# Shaping a nanobody against an NYN domain protein

The target, an NYN domain-containing protein from Actinomycetota: MPRRPARRAATPASQPPDASTQRTVLVDAENVRRSIWPNIPGDELVALSEDWAREHEVDVVVVFEREGETADEWLIREAARFSPYWLVTSDRELRELAGRGAERVIGGGSFARELLKRR

The starting nanobody: QVQLQESGGGLVQAGGSLRLSCVASGRITSEDLMVWFRQAPGKERKFVAAIIEKYTRYAESVKGRFTISRDNAKNTVHLQMNSLKPEDTAVYYCHSVLIPTMEEYWGKGTQVTVSS

The two are predicted to dock like this:
């Protein structure tokens, strides 16, 4: 079965943020990569997000669909473990279901444009 | 402190219906996230449906068949399960995330068995 590169997240979901990187940015990968034309390749999105996170001294988790679980489902289940966190998505329902506990919610297109200014 | 208790599971024939309930002890409001998960034998726990206020999300495998709802007067969340299939056989768990504290709670689960 062909598959995308296995990279789902810069920081594994099961690891708590350490004390020196208090804020984690949770990125709805498909929402962001498809928010701009041409669509951002998945590996490029991860690399740009990691560079951006390093510059802003935060952690980033770029969430892709994986077998048996969509990014939305993962975010709804896991976001609480990353508090305080920012959520990146323009999906209206996901902003409510996973973003009510977020310190900040950022639109997918806004984030994509921010990332692309850096290349 | 919140305790969650699921009920309404049981044995049902394929095509049938069941209604699960999750009663919360302690303070939960419509502004808190409530989620149903299920776990089939030997499988990982999987997302079924979530609700916060009027917003809902469903796993693709249950869309159109299951409905999540909340009865705030009774501090209860329901999962109405219609057109049940043998593949829906699992232990169903209620899960809550309180806003803004992000405290998480899990119920002990209720068994649903769908026979063909």
């Amino acid at each position: 079965m062909p598959r995308r590169p296995a990279r789902r997240a810069a920081t594994p979901a099961s690891q708590p943020p350490d004390a020196s990187t208090q804020r984690t940015v949770l990125v709805d990968a498909e929402n962001v990569r498809r928010s701009i034309w041409p669509n951002i390749p998945g590996d490029e999105l991860v690399a740009l997000s990691e560079d951006w996170a390093r510059e802003h001294e935060v952690d980033v988790v770029v969430v892709f669909e994986r077998e048996g679980e969509t990014a939305d489902e993962w975010l709804i289940r896991e976001a609480a473990r990353f508090s305080p966190y920012w959520l990146v998505t323009s999906d209206r329902e996901l902003r409510e279901l996973a973003g009510r506990g977020a310190e900040r919610v950022i639109g997918g297109g806004s984030f994509a444009r921010e990332l692309l200014k850096r290349r | 402190q919140v305790q969650l208790q699921e009920s309404g599971g049981g044995l049902v024939q394929a095509g049938g219906s069941l209604r699960l309930s999750c009663v919360a002890s302690g303070r939960i409001t419509s502004e808190d996230l409530m989620v149903w998960f299920r776990q089939a034998p030997g499988k990982e726990r999987k997302f079924v449906a979530a609700i916060i206020e009027k917003y809902t999300r469903y796993a693709e495998s249950v869309k159109g068949r299951f409905t999540i709802s909340r009865d705030n007067a009774k501090n209860t969340v329901h999962l109405q399960m219609n057109s049940l299939k043998p593949e829906d056989t699992a232990v169903y768990y209620c899960h809550s995330v309180l806003i803004p504290t992000m405290e998480e709670y899990w119920g002990k689960g209720t068994q649903v068995t769908v026979s063909s």

The site is largely helical, with the target's hydrophobic I76 and L97 set among acidic D72, E73, D91, E93 and E96 and basic R77, R81 and R100. Numbering is sequential along each chain rather than by an antibody scheme.

All structures and changes in binding here come from computation, not experiment. Every mutation is in the binder, and each variant is built on and compared with the best design so far, called the template.

## CDR2 and the charged surface

Problem: I28 has no steady target contact, while E53 packs against the target's R100 and forms a salt bridge with it. What do I28N and E53D do?

Solution: By the model, the variant is more likely to bind, and it becomes the template. D53 keeps the bridge without the packing, and N28 makes no steady contact. A shorter acid may hold the arginine with less flexibility, but neither mutation is tested alone.

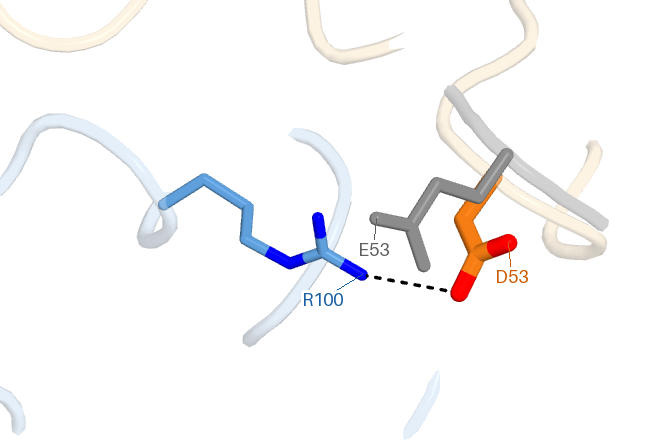
E53D beside the target's R100, with the old side chain gray, the new one orange and target residues blue. Only one of the repeated predictions is pictured each time, with dashes for its possible hydrogen bonds; the text goes by what most predictions agree on, which may be fewer bonds.

Problem: I52 packs on the target's E96, L97 and R100, T56 grazes E93 and L97, and I99 rests on R100. The binder's R57 bridges to the target's D72, D91 and E93 and touches I76. How does I52T, T56V, R57D and I99Y fare?

Solution: This variant is far less likely to bind, and the model cannot place it confidently. Putting an acid among acids at position 57 is a plausible cause, though the other mutations may contribute.

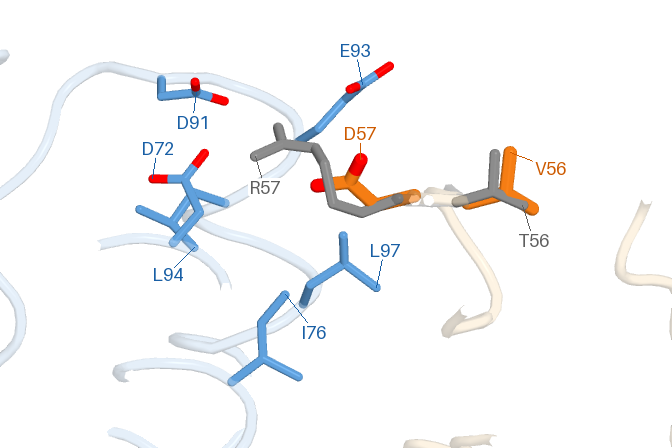
R57D and T56V overlaid on the template's pose, near the target's D72, D91 and E93.

## Position 95 and the surrounding loops

Problem: The binder's H95, at the base of CDR3, has no steady contact. What follows from H95W?

Solution: The model finds binding more likely, so W95 joins the template. It packs on the target's R77, and the binder's E104 gains a salt bridge with the target's R81. The broad indole ring probably reaches an arginine that histidine cannot.

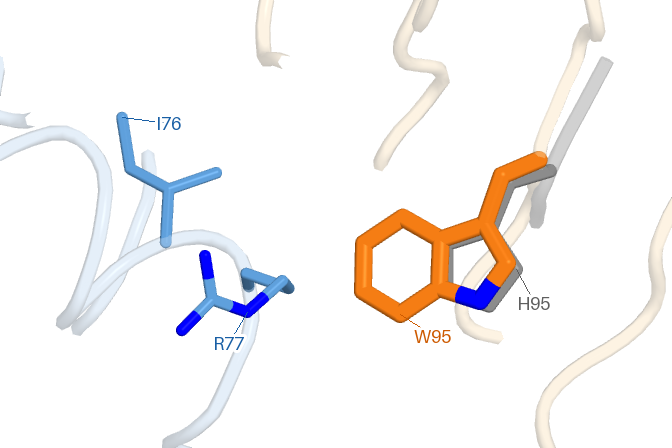
H95W near the target's I76 and R77.

Problem: A50 touches the target's I76, and Y55 lies against R92, E93 and E96. The binder's R57 pairs with the acid cluster and its W95 covers the target's R77. What about A50M, Y55K, R57M and W95Y?

Solution: Binding becomes far less likely in the model, with no dependable pose. Methionine cannot replace R57's salt bridges and may crowd position 50, but the effects cannot be separated.

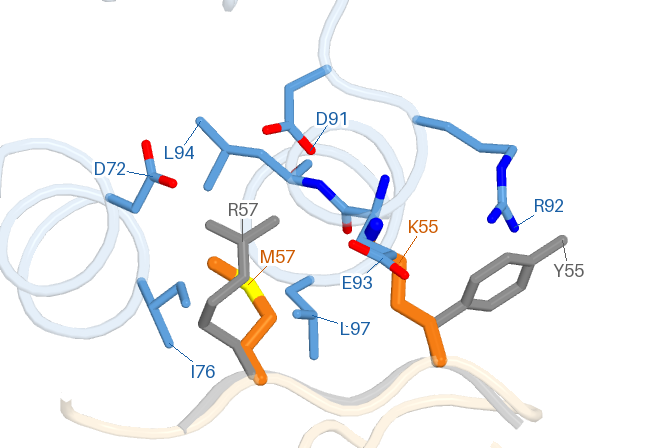
R57M and Y55K superimposed on the template's pose, near the target's D72, D91, R92 and E93.

Problem: T56 brushes the target's E93 and L97, and Y58 brushes E73. The binder's W95 and I99 pack on the target's R77 and R100, respectively. What happens with T56L, Y58F, W95I and I99A?

Solution: The model rates the variant far less likely to bind and finds no convincing arrangement. Smaller side chains at 95 and 99 may leave both arginines poorly covered.

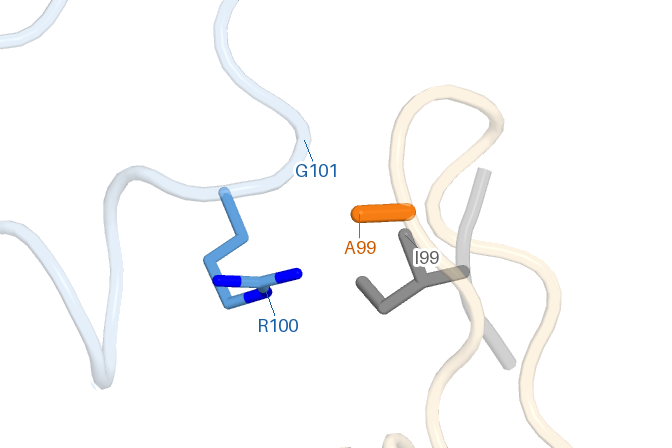
I99A beside the target's R100 and G101.

Problem: L33 packs on the target's I76, while E104 both packs and pairs with the target's R81. What is the effect of L33F with E104R?

Solution: Predicted binding is far less likely, and the pose is uncertain. Either mutation could be responsible: arginine would face a like charge, and phenylalanine may be too bulky.

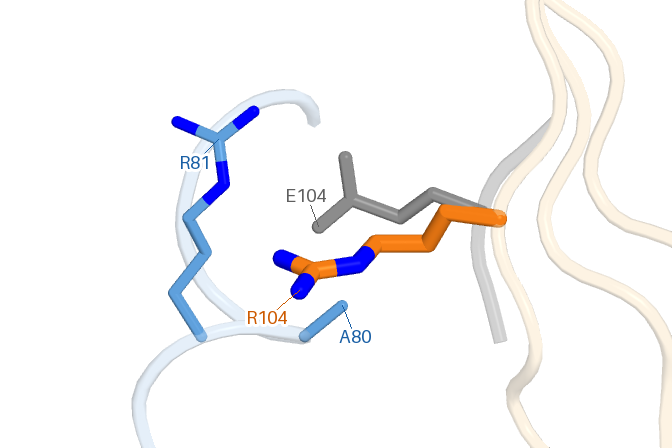
E104R laid onto the template's pose, by the target's A80 and R81.

## CDR2 and the edges of the interface

Problem: I52 lies across the target's E96, L97 and R100. How does I52R compare?

Solution: It is less likely to bind, by the model. R52 bridges to the target's E96 and still packs on R100, but brings positive charge close to it. The binder's Y55 picks up the target's L97, while D53 loses its bridge to R100. Repulsion and lost contacts seem to outweigh the gains.

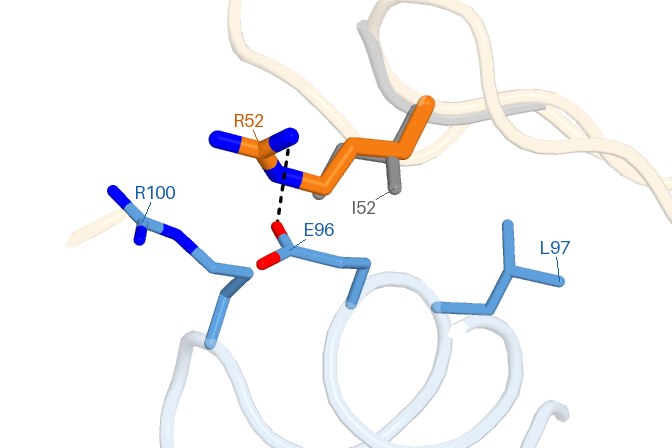
I52R among the target's E96, L97 and R100.

Problem: Y55 packs on the target's R92, E93 and E96, and R57 pairs with the acid cluster. What comes of Y55R and R57K?

Solution: The model makes binding far less likely and settles on no reliable pose. Lysine keeps the charge but lacks arginine's forked tip, which can engage several acids. Losing the ring at 55 may also matter.

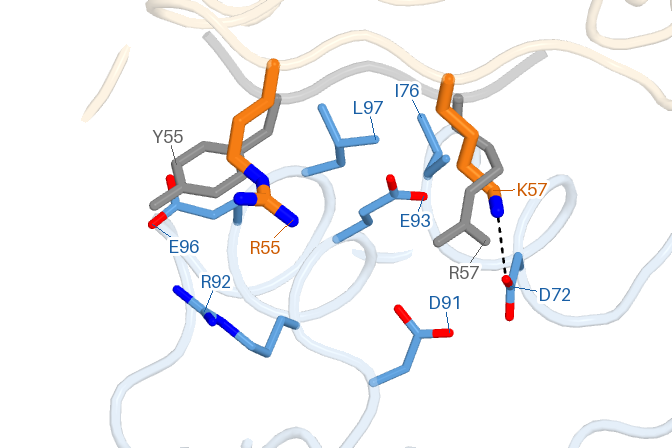
R57K and Y55R near the target's D72, D91, R92, E93 and E96.

Problem: The binder's K54 and L98 have no steady contacts. W95 covers the target's R77, and M102 reaches A80, Y85 and G101. What do K54E, W95H, L98N and M102L do?

Solution: Together they leave the variant far less likely to bind, by the model. E54, H95 and N98 make no steady contact, and L102 reaches only the target's A80. Reduced CDR3 packing is a likely explanation.

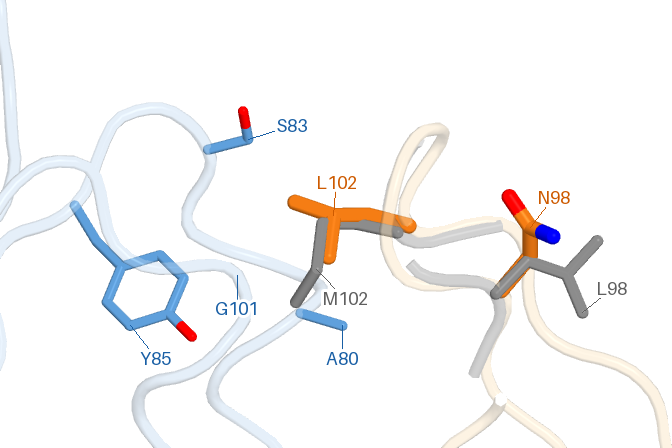
M102L and L98N, with the target's A80, S83, Y85 and G101.

Problem: A50 sits against the target's I76, and Y55 against R92, E93 and E96. How does A50M with Y55V turn out?

Solution: In the model this pair is far less likely to bind and has no trustworthy pose. Methionine may overfill a tight space, while valine offers less surface than tyrosine.

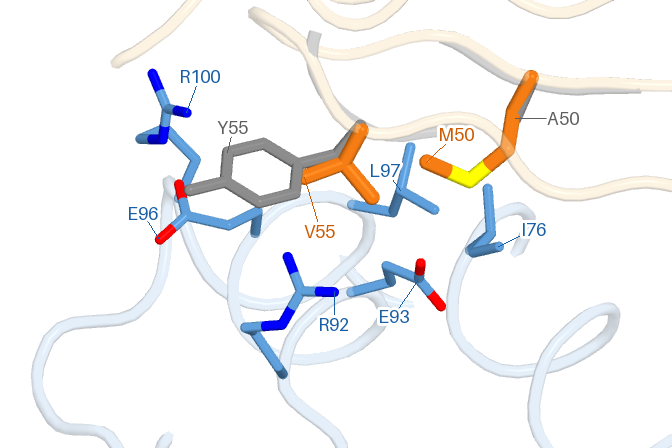
Y55V and A50M placed on the template's pose, near the target's I76, R92, E93 and E96.

Problem: The binder's T29, K54 and P100 lack steady contacts, and E31 only skims the target's R100. What results from T29V, E31G, K54D and P100K?

Solution: The variant is more likely to bind, by the model, and all four mutations enter the template. The new residues add no contacts, and M102 loses the target's Y85, so the contacts do not explain the gain.

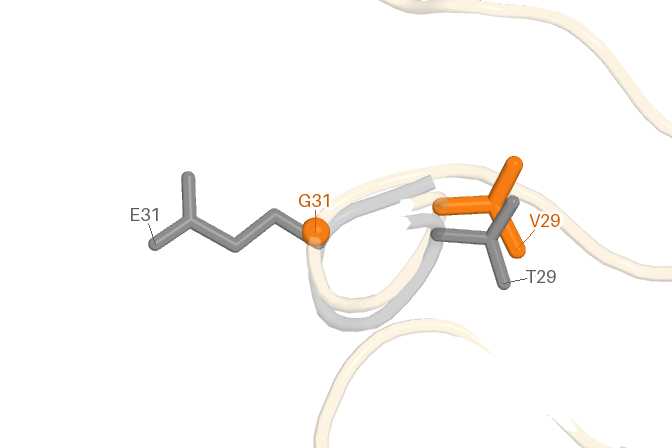
E31G and T29V, with no target residue close enough to draw.

## The contacts at target R77 and R100

Problem: W95 rests on the target's R77. What does W95I do alone?

Solution: The model judges binding far less likely. I95 has no steady contact, and the binder loses its L33 contact with target I76, its V97 contact with target A80 and its E104 bridge to target R81. New contacts, from binder R57, E60 and E104 to target L97, E73 and A80 respectively, do not compensate. Hydrophobicity without tryptophan's reach appears insufficient.

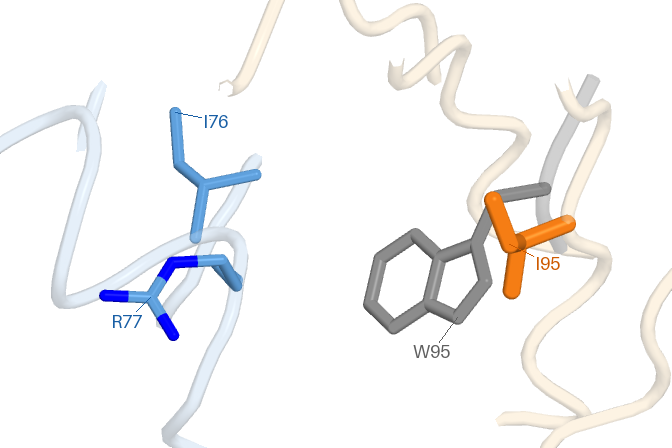
W95I near the target's I76 and R77.

Problem: T56 only just meets the target's E93 and L97. What about T56V alone?

Solution: The variant is about as likely to bind, by the model, and the template keeps T56. Valine has a similar shape and makes the same faint contacts, suggesting that the hydroxyl matters little.

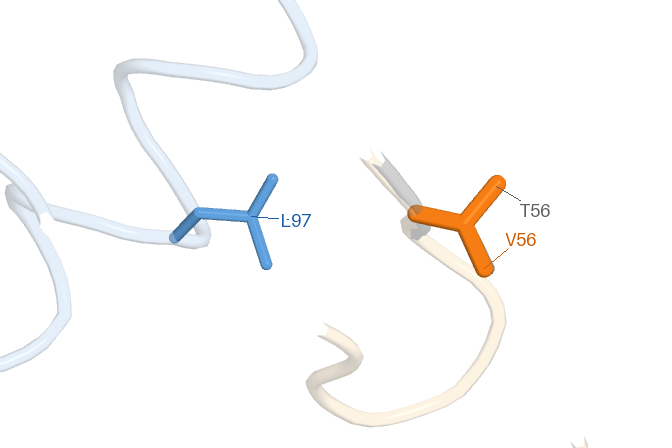
T56V beside the target's L97.

Problem: In this template, Y55 packs on the target's E93 and E96. How does Y55N fare?

Solution: Binding is less likely, according to the model. N55 keeps only the target's E96, probably because a short amide cannot span both side chains as the ring does.

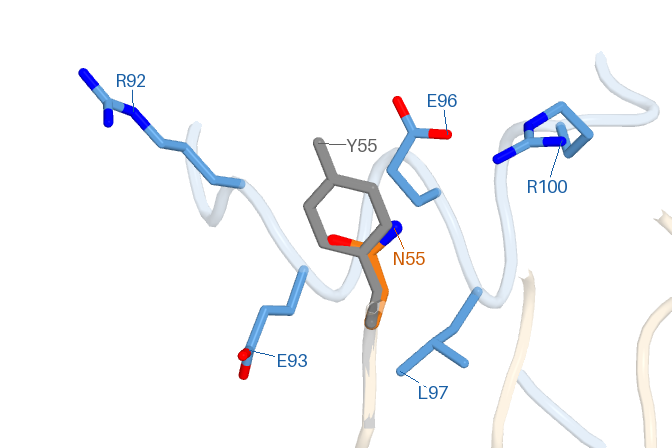
Y55N near the target's R92, E93 and E96.

Problem: L33 packs on the target's I76 and L97, I51 grazes L97, I52 covers E96, L97 and R100, and Y55 meets E93 and E96. What follows from L33I, I51V, I52E and Y55H?

Solution: The model cannot position this variant reliably and finds it far less likely to bind. An acid at 52 would face the target's E96 and hydrophobic L97, one possible cause among several.

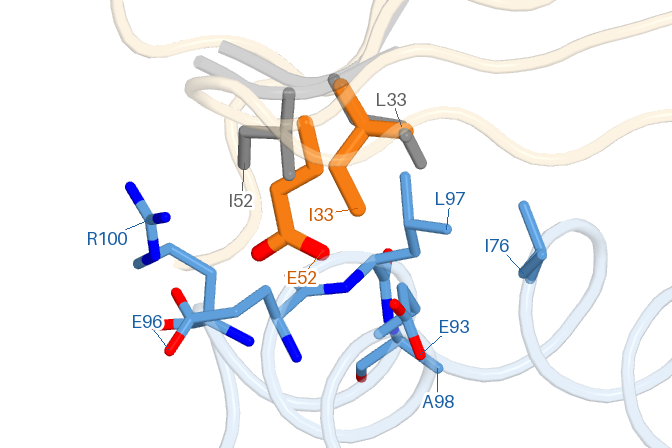
I52E and L33I overlaid on the template's pose, near the target's I76, E96, L97 and R100.

Problem: G31 lightly touches the target's R100, and D53 forms a salt bridge with it. What happens with G31L and D53S?

Solution: Modelled binding is far less likely, with no clear pose. Serine gives up the charge pair, and leucine may crowd or reshape the loop.

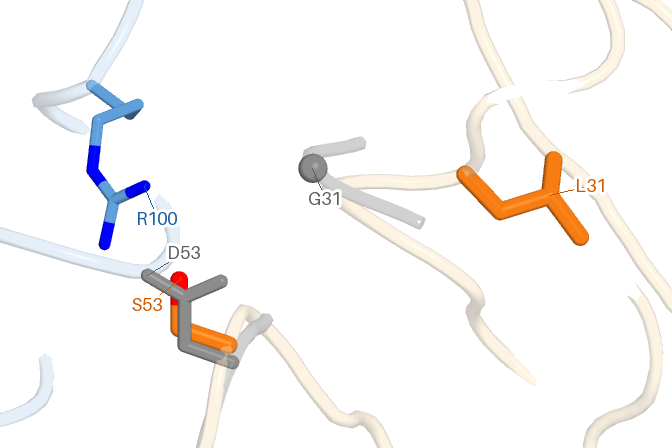
D53S and G31L laid onto the template's pose, by the target's R100.

Problem: V29 has no steady contact and G31 skims the target's R100. W95 packs on the target's R77, and E104 bridges to R81. What do V29T, G31S, W95H and E104Q do?

Solution: By the model, they make binding less likely. T29 and S31 behave like their predecessors, H95 has no steady contact, and Q104 packs on the target's A80 instead of pairing with R81. The binder's V97 loses A80. A weaker hold on this helix may explain the decline.

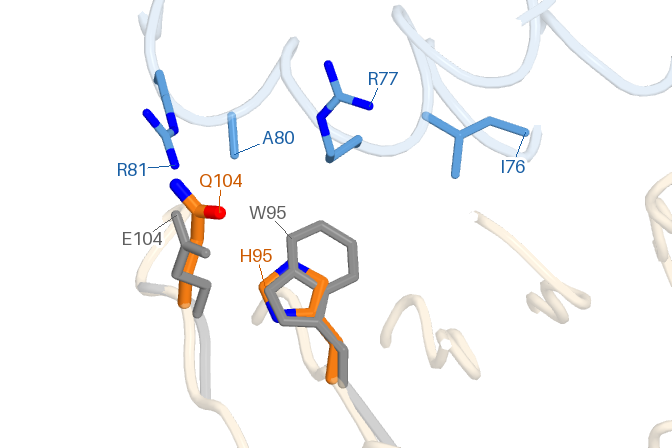
E104Q and W95H near the target's R77, A80 and R81.

Problem: With W95 packed on the target's R77, what does W95H do by itself?

Solution: It is far less likely to bind, by the model. H95 makes no steady contact, and the target's A80 trades the binder's V97 for E104. This supports a central role for tryptophan, though the contacts do not show why the previous variant loses less.

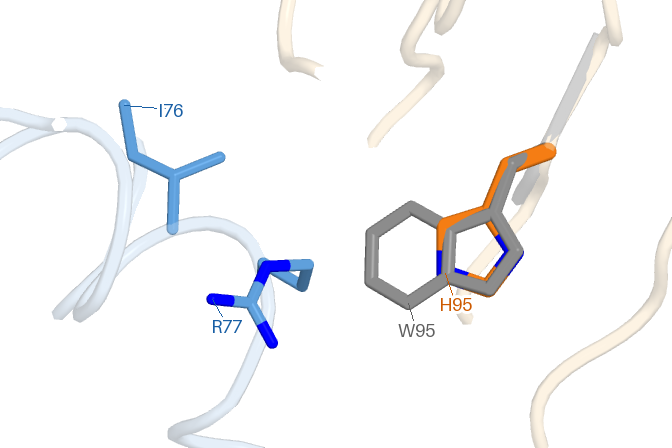
W95H beside the target's I76 and R77.

## What this target wants

The best design carries I28N, T29V, E31G, E53D, K54D, H95W and P100K. By the model, it is far more likely to bind than the start, and its interface is confidently placed.

Its sequence: QVQLQESGGGLVQAGGSLRLSCVASGRNVSGDLMVWFRQAPGKERKFVAAIIDDYTRYAESVKGRFTISRDNAKNTVHLQMNSLKPEDTAVYYCWSVLIKTMEEYWGKGTQVTVSS

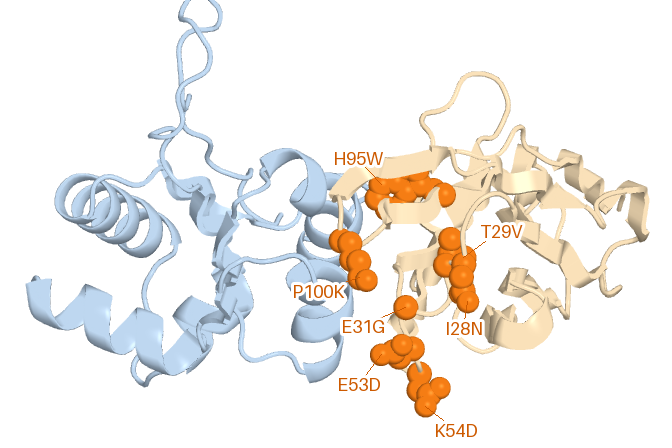
The final complex, with the target pale blue, the binder pale orange and side chains changed from the start as orange spheres.

The predictions most clearly favor tryptophan at binder position 95 against the target's R77. Single mutations also support isoleucine at 52, over the target's L97, and tyrosine at 55, across E93 and E96. Position 56 accepts threonine or valine.

Evidence from combined mutations is less direct. It favors arginine at 57 for the target's D72, D91 and E93, with acids at 53 and 104 for its R100 and R81. The modelled packing also uses the binder's L33, F47 and small A50 around target I76, F37 on target R77, V97 and M102 on target A80, and I99 on target R100.

The predictions argue against shrinking 95 or 55 and against charge at 52. More tentatively, they discourage extra bulk at 31, 33 or 50, and removing or reversing the charges that pair with the target.